User: The site is a mostly helical surface where the greasy side chains of leucine, isoleucine and phenylalanine lie among polar and charged ones. How does a small binder cover the greasy parts without stranding the polar groups, which must give up water to meet it?

Expert: We can explore that with a 68-residue minibinder against a type II secretion system F family protein from Pseudomonas aeruginosa. Every structure and outcome here is computed, so treat it as a plausible prediction that no experiment has checked.

User: These are the sequences.

Target: MGGFWEQLQFAFYSKQFGRKERLQFYESMSTLLENGVPLKDAVAEVHKIFAHEGQHPFHPVAIASREALMGLSNGKRLATAMALYLPAQERALIEAGEMSGNLVQAMGDAVSLVEAQARIRATIWQALLYPSALYLPAQERALIEAGEMS

Starting binder: SRRERLEIQLQLYERAAEYHLKKIKKKKKKKKKGDDDDDDDDDIEEFLEFVDKNQPRMNELRQELASS

The predicted pose of the binder on its target:
């Protein structure tokens, strides 16, 4: 009965927890964990910061942090508690770091992965644009010469 | 925005500092008569290490936020 509504809610909120929000979460968690704050307390502080002490309870980072805190309180690993919010590769990095006791490194690796994937997508998009532009008239050649100086 | 990112970074450091201070304050309230002095010293040392490590960056953030 409640499982259908929960799945719809997770699909909606997990879609709002995008690349920018994941980076905010990983960077915030890395800062707190690196400076000695235990995992559960760190998640609670991230939730408080992004909820602005309750003024913005539906901020995507605040919602994801609340779900993570609930899962941790029920004895789940962080990666499991956030399974609907994290892409598979990032979730695997977090799980490995949690099992090895090095979540600070895992959060940093997740940030690097997200940033590398963004650069790859931008490169692929440019490659699709540049080949298409090569089959256009003279104005295409001028544009390509300006862009290829990078 | 860049200002918002800097504000969040400063808040994170401040929350970490508060965690260390709360830990120290909780042990003082327990009023254990002389038996746990070594444990209190460890928490104080951790806080001082946090300050030594992070005070320069926190001051830099405060200065940038005040000037923008």
């Amino acid at each position: 009965m409640g499982g259908f509504w929960e799945q719809l809610q997770f699909a909606f909120y997990s879609k709002q927890f995008g690349r920018k929000e994941r980076l905010q979460f990983y960077e915030s968690m890395s800062t707190l964990l690196e400076n000695g704050v235990p995992l559960k307390d760190a998640v609670a502080e991230v939730h408080k910061i992004f909820a602005h002490e309750g003024q913005h309870p539906f901020h995507p980072v605040a919602i994801a942090s609340r779900e993570a805190l609930m899962g941790l309180s029920n004895g789940k690993r962080l990666a499991t508690a956030m399974a609907l919010y994290l892409p598979a590769q990032e979730r695997a990095l977090i799980e490995a770091g949690e099992m090895s006791g090095n979540l600070v490194q895992a959060m940093g690796d997740a940030v690097s992965l997200v940033e590398a994937q963004a650069r790859i997508r931008a490169t692929i998009w440019q490659a699709l644009l540049y080949p298409s532009a090569l089959y256009l008239p003279a104005q295409e050649r001028a544009l390509i010469e300006a862009g290829e100086m990078s | 925005s860049r200002r918002e990112r800097l504000e969040i970074q400063l808040q994170l450091y401040e929350r970490a500092a508060e965690y260390h201070l709360k830990k120290i304050k909780k042990k003082k309230k327990k009023k254990k008569k002389g038996d746990d002095d070594d444990d209190d010293d460890d928490d104080i040392e951790e806080f001082l290490e946090f300050v030594d490590k992070n005070q320069p960056r926190m001051n830099e953030l405060r200065q940038e936020l005040a000037s923008s």

Each swap is in the binder, and each mutant is compared with the working design, the best one up to that point. What does E49→N do?

Expert: Predicted affinity holds level. Binder position 49, on the second helix, makes no lasting contact with the target as either glutamate or asparagine, so the lost charge has no partner to miss it. The starting binder remains the working design.

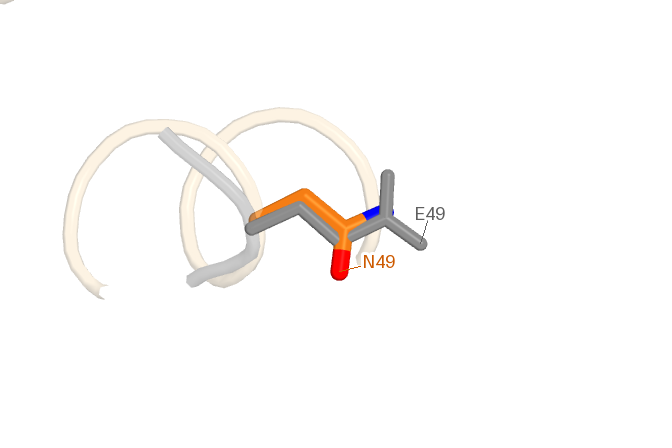
E49→N, with no target residue near enough to draw; close-ups show old side chains in gray, new ones in orange and target residues in blue. In every panel, a dashed line is a polar contact in that particular model; the text goes by what most predictions agree on, which may be fewer bonds.

User: What about L12→M/A16→L, on the first helix?

Expert: Predicted affinity falls sharply, and the binder can no longer be placed reliably. Its L12 normally nestles among target S28, T31, L32 and I49, while A16 just grazes target L32, N35 and V37. Methionine is longer than leucine, and leucine much bulkier than alanine, so crowding is plausible, though either swap could be responsible.

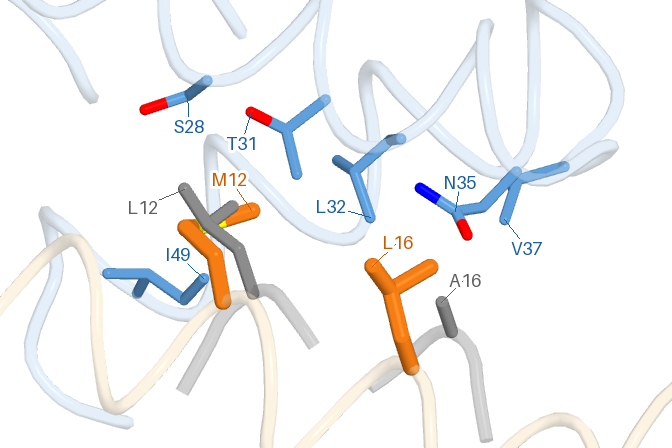
L12→M/A16→L, with target S28, T31, L32, N35, V37 and I49.

User: And Y13→M/F50→Q?

Expert: This mutant scores below the working design, and its position on the target is uncertain. Binder Y13 rests against target T31, and binder F50, on the second helix, against target N35. Both rings are replaced by flexible chains, which may cover those polar residues less well. Their separate effects are unknown.

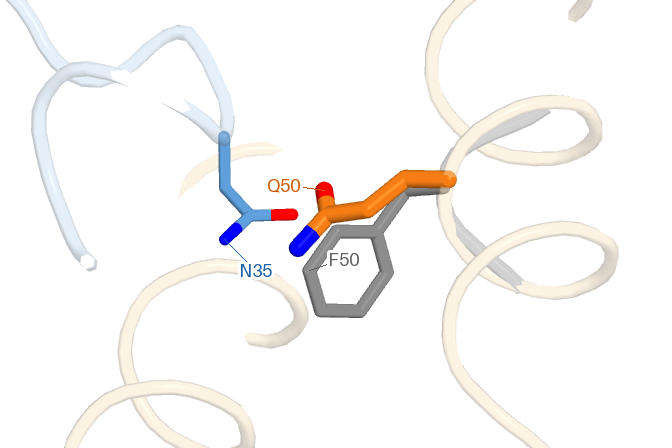
F50→Q, with target N35.

User: How does K30→A fare?

Expert: It scores about level with the working design. Neither lysine nor alanine engages the target from this part of the first helix, and the swap is not carried forward.

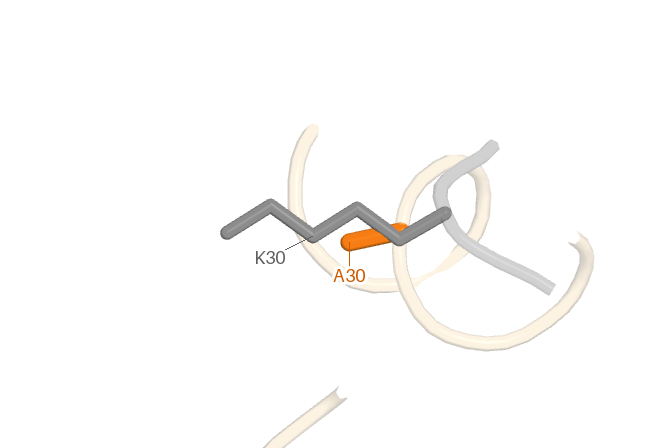
K30→A, with no target residue close enough to show.

User: What happens with R15→E/N54→D?

Expert: There is a large fall in predicted affinity, with no dependable bound arrangement. In the working design, binder R15 forms salt bridges with target E45 and E53 and lies against E45 and I49. Glutamate there would face like charges. Binder N54 hydrogen-bonds to target N35, and aspartate lacks its donor group. Repulsion is a likely cause, but the second swap may contribute.

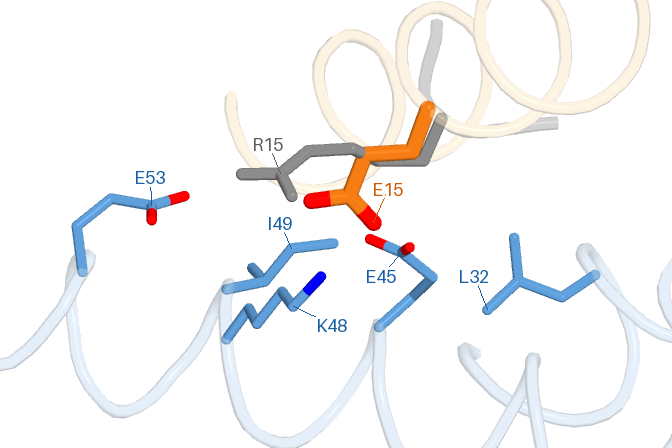
R15→E laid onto the earlier design's pose, with target L32, E45, K48, I49 and E53.

User: What does I8→L/L12→Y give?

Expert: It scores far below the working design, and the model cannot settle on how it binds. Binder I8 ordinarily touches target F50, and leucine keeps its greasiness while moving the branch. Tyrosine puts a large ring where binder L12 fits beside target L32 and I49. I suspect the ring, although this pair does not isolate it.

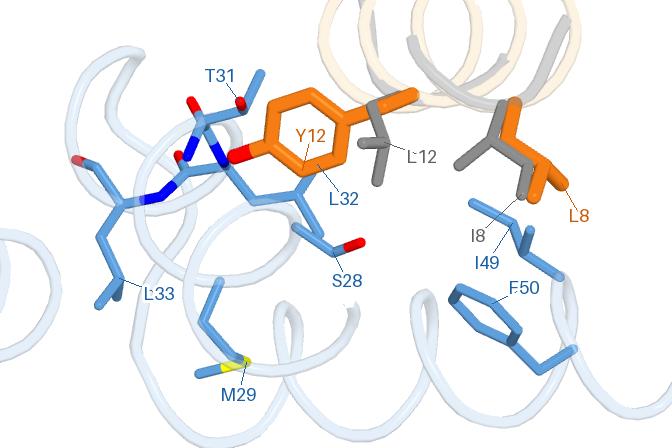
I8→L/L12→Y laid onto the earlier design's pose, with target residues including S28, T31, L32, I49 and F50.

User: And R5→K?

Expert: Predicted affinity barely moves. The swap preserves a positive charge near the start of the first helix, and neither side chain holds on to the target. The working design is unchanged.

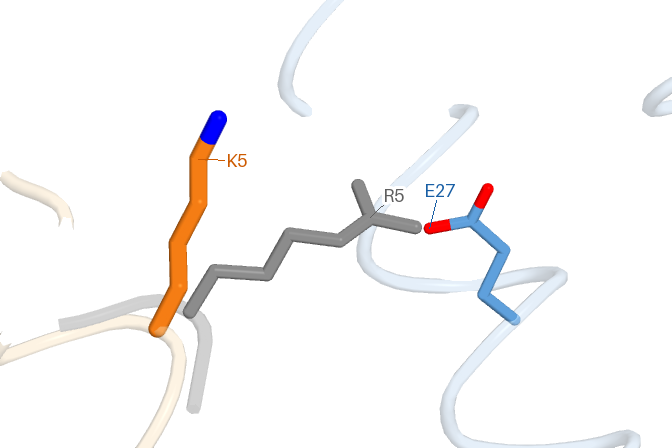
R5→K, with target E27.

User: How about L12→V/Y13→F?

Expert: The mutant scores roughly even with the working design. Binder V12 reaches the same target residues as leucine, namely S28, T31, L32 and I49, and binder F13 still leans on T31. A smaller branched side chain therefore seems acceptable at 12, and the hydroxyl at 13 looks dispensable. With no gain, neither swap is kept.

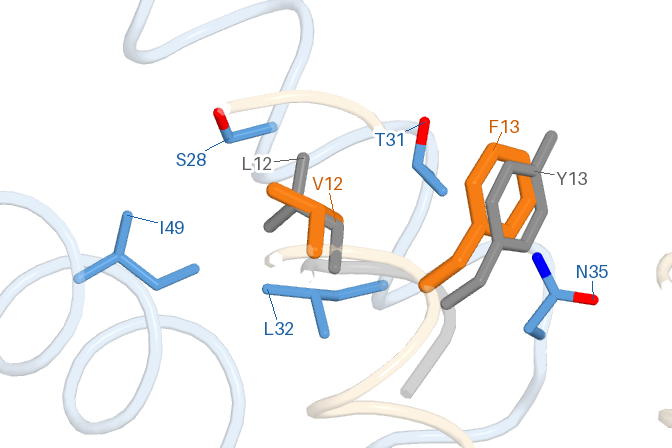
L12→V/Y13→F, with target S28, T31, L32, N35 and I49.

User: What comes of E45→A/L48→Q?

Expert: Predicted affinity rises, and this becomes the working design. Both binder positions are on the second helix, and neither has a persistent target contact before or after, so the contacts do not explain the gain. Alanine favors helices and glutamine suits exposure to water, which might help the binder's own fold. The credit belongs to the pair.

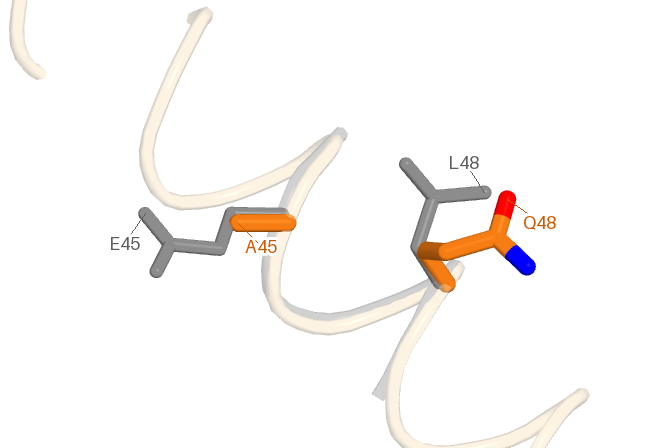
E45→A/L48→Q, with no target residue within drawing range.

User: On that background, what does L12→K/Y13→W do?

Expert: It scores far below the new working design, with no trustworthy placement. Lysine would bring a charge into binder L12's hydrophobic contact with target L32 and I49, and tryptophan enlarges the ring that meets target T31. Burying a charge is usually costly, though the larger ring could also interfere.

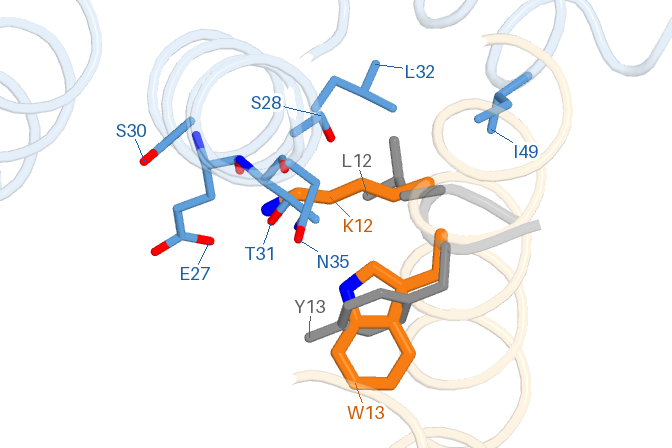
L12→K/Y13→W laid onto the earlier design's pose, with target residues including S28, T31, L32, N35 and I49.

User: And I8→M/H20→F?

Expert: Predicted affinity falls steeply, and the binding geometry becomes unclear. In the current working design, binder I8 touches target I49 as well as F50, and binder H20 hydrogen-bonds to the backbone of target N35. Phenylalanine cannot make that bond, and methionine is floppier than isoleucine. Either change might unseat the first helix.

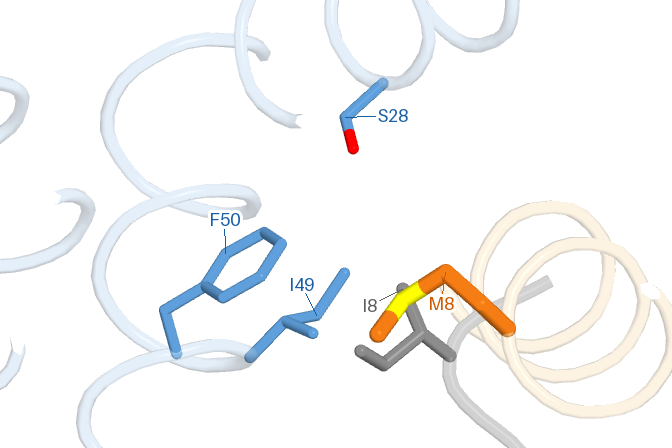
I8→M, with target S28, I49 and F50.

User: What about H20→K/S68→A?

Expert: This scores well below the working design, a large loss. Yet binder K20 keeps the hydrogen bond to the target's N35 backbone, and position 68, at the binder's tail, is free of the target either way. Binder Y19 does lose touch with target G36, but that is thin evidence for so big a drop. Keeping the hydrogen bond is evidently not enough to protect this mutant.

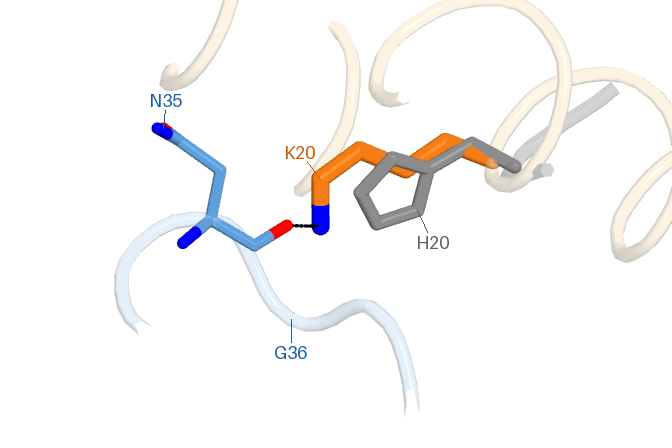
H20→K, with target N35 and G36.

User: How does Q11→V/A16→K turn out?

Expert: Predicted affinity falls a long way, leaving no well-defined complex. Binder Q11 lies along target I49, which the shorter valine may struggle to reach. Lysine needs much more room than binder A16 occupies beside target L32, N35 and V37. Both mutants that enlarge position 16 fare badly, suggesting a tight gap, but each includes another swap.

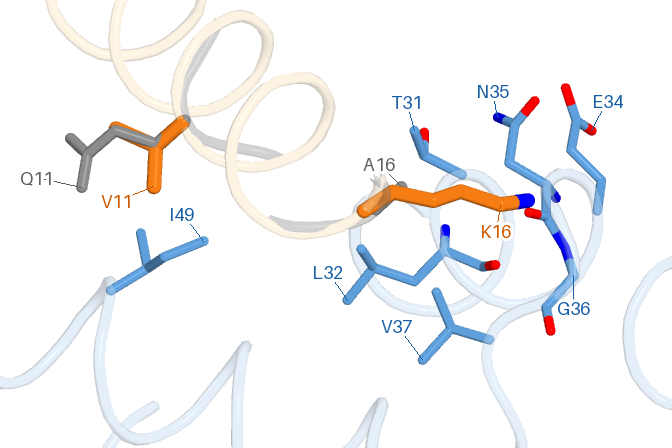
Q11→V/A16→K laid onto the earlier design's pose, with target residues including L32, N35, V37 and I49.

User: What does L12→F do alone?

Expert: It scores far below the working design, and here a single swap is enough to leave the binder without a reliable position. Phenylalanine is hydrophobic like leucine, so shape is the likely problem. The space among target S28, T31, L32 and I49 appears to suit compact branched side chains. That fits the tolerance of valine and the poor showing of the mutants carrying methionine, tyrosine or lysine there.

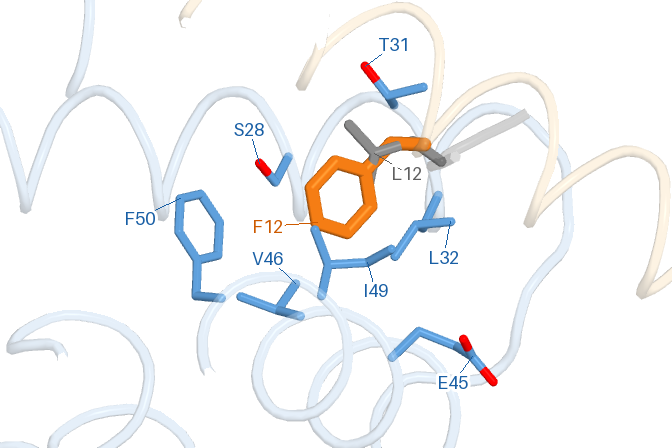
L12→F, with target residues including S28, T31, L32 and I49.

User: And F50→Y?

Expert: Predicted affinity rises, so this swap joins E45→A/L48→Q in the working design. Binder F50 touches target N35, and tyrosine keeps that contact while also reaching target G36. A ring with a polar tip may suit this edge, where a helix gives way to a loop.

Other contacts shift too. Binder Y19 trades target G36 for D41, binder H20 settles against G36, and binder K53 gains a hydrogen bond to N35, while binder I8 lets go of target I49.

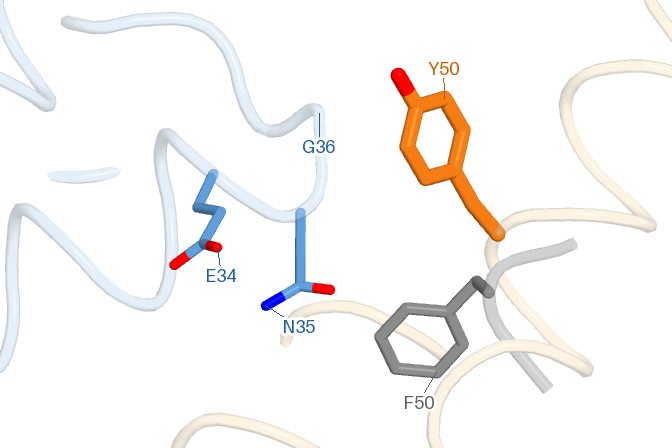
F50→Y, with target E34, N35 and G36.

User: What does R5→K do in this setting?

Expert: Again, predicted affinity is essentially unchanged. Both side chains stay uninvolved with the target, so the working design keeps its arginine.

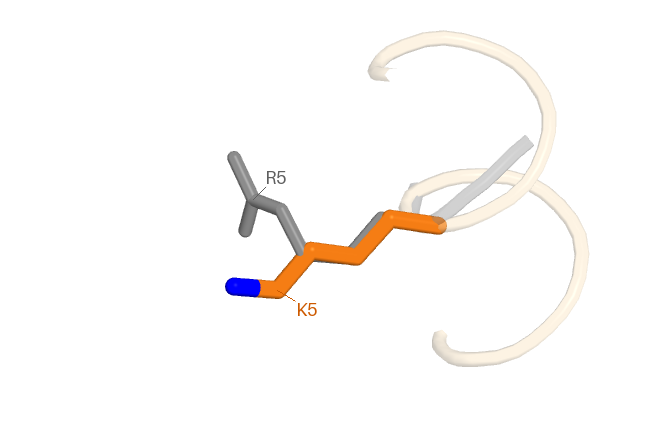
R5→K, with no target residue near enough to appear.

User: How about D52→A?

Expert: Predicted affinity falls heavily, although binder position 52 has no stable target contact with either residue. The differences lie elsewhere: binder Y50 and H20 both lose target G36, and binder Y19 loses target D41, while binder I8 regains target I49. The aspartate may help position the second helix, but that is an inference, and the cause remains uncertain.

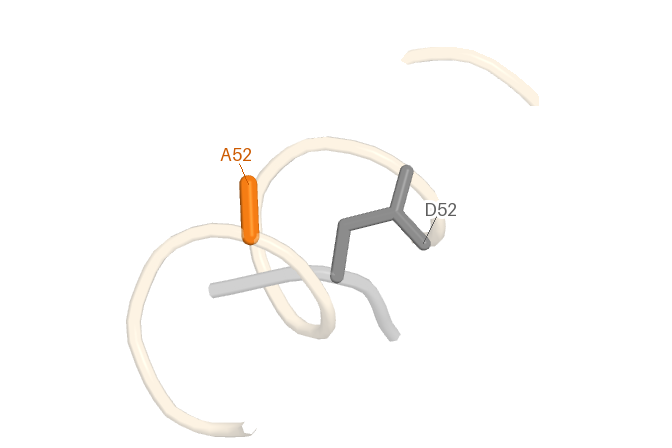
D52→A, with no target residue close enough to draw.

User: And K23→M?

Expert: It scores about the same as the working design and is not kept. Position 23, on the binder's first helix, does not engage the target in either form. Still, binder Y19 loses target D41, binder H20 loses target G36, and binder K53 loses its hydrogen bond to target N35. Those contacts seem expendable, so they are weak explanations for the F50→Y and D52→A results. The contact between binder Y50 and target G36 survives here and follows those outcomes more closely.

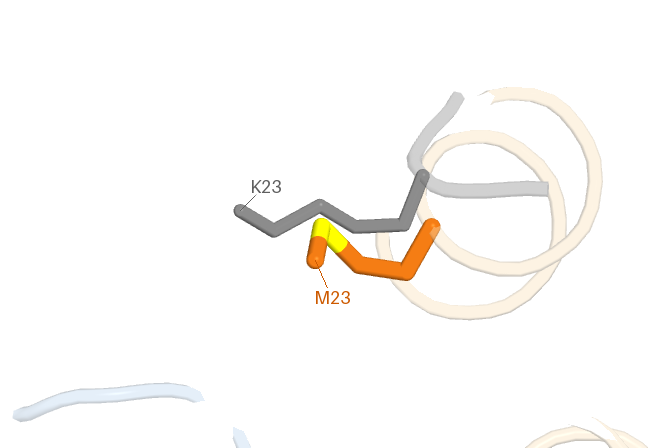
K23→M, with no target residue close enough to show.

User: Which design comes out best overall?

Expert: It is the starting binder with E45→A/L48→Q/F50→Y. It scores far above the start, and its interface is modelled with confidence.

Final binder: SRRERLEIQLQLYERAAEYHLKKIKKKKKKKKKGDDDDDDDDDIAEFQEYVDKNQPRMNELRQELASS

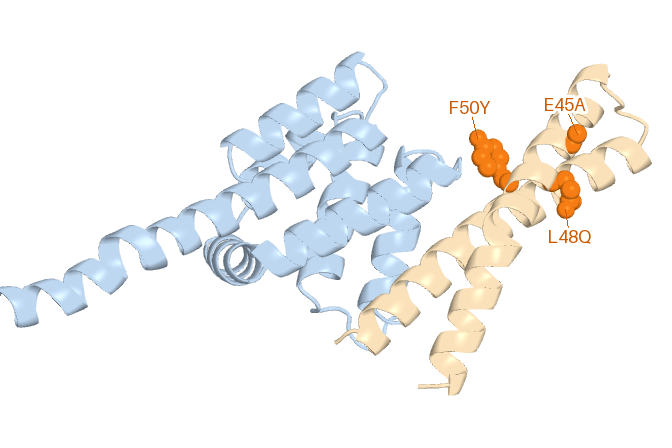
The whole final complex, with the target in pale blue, the binder in pale orange and side chains that differ from the start as orange spheres.

User: What does this target want from a binder?

Expert: The predictions favor a compact, branched hydrophobic residue at binder position 12, leucine or valine, against target S28, T31, L32 and I49. Around it, binder I8 meets target F50, binder Q11 meets I49, and tyrosine or phenylalanine at 13 covers T31. Binder R15 supplies a positive charge for target E45 and E53, and a small residue seems safest at 16.

At the polar edge, they favor tyrosine at binder position 50 against target N35 and G36. Binder K53 and N54 offer hydrogen bonds to N35, binder H20 sits by G36, and binder Y19 covers V37, P38 and D41. Away from the interface, they favor keeping binder D52 and the A45/Q48 pair.

The clearest things to avoid are phenylalanine at 12 and alanine at 52, each of which lowers predicted affinity sharply by itself. A charge at 12, an acid at 15, bulk at 16 and replacing H20 also look unfavorable, though that evidence comes only from paired swaps.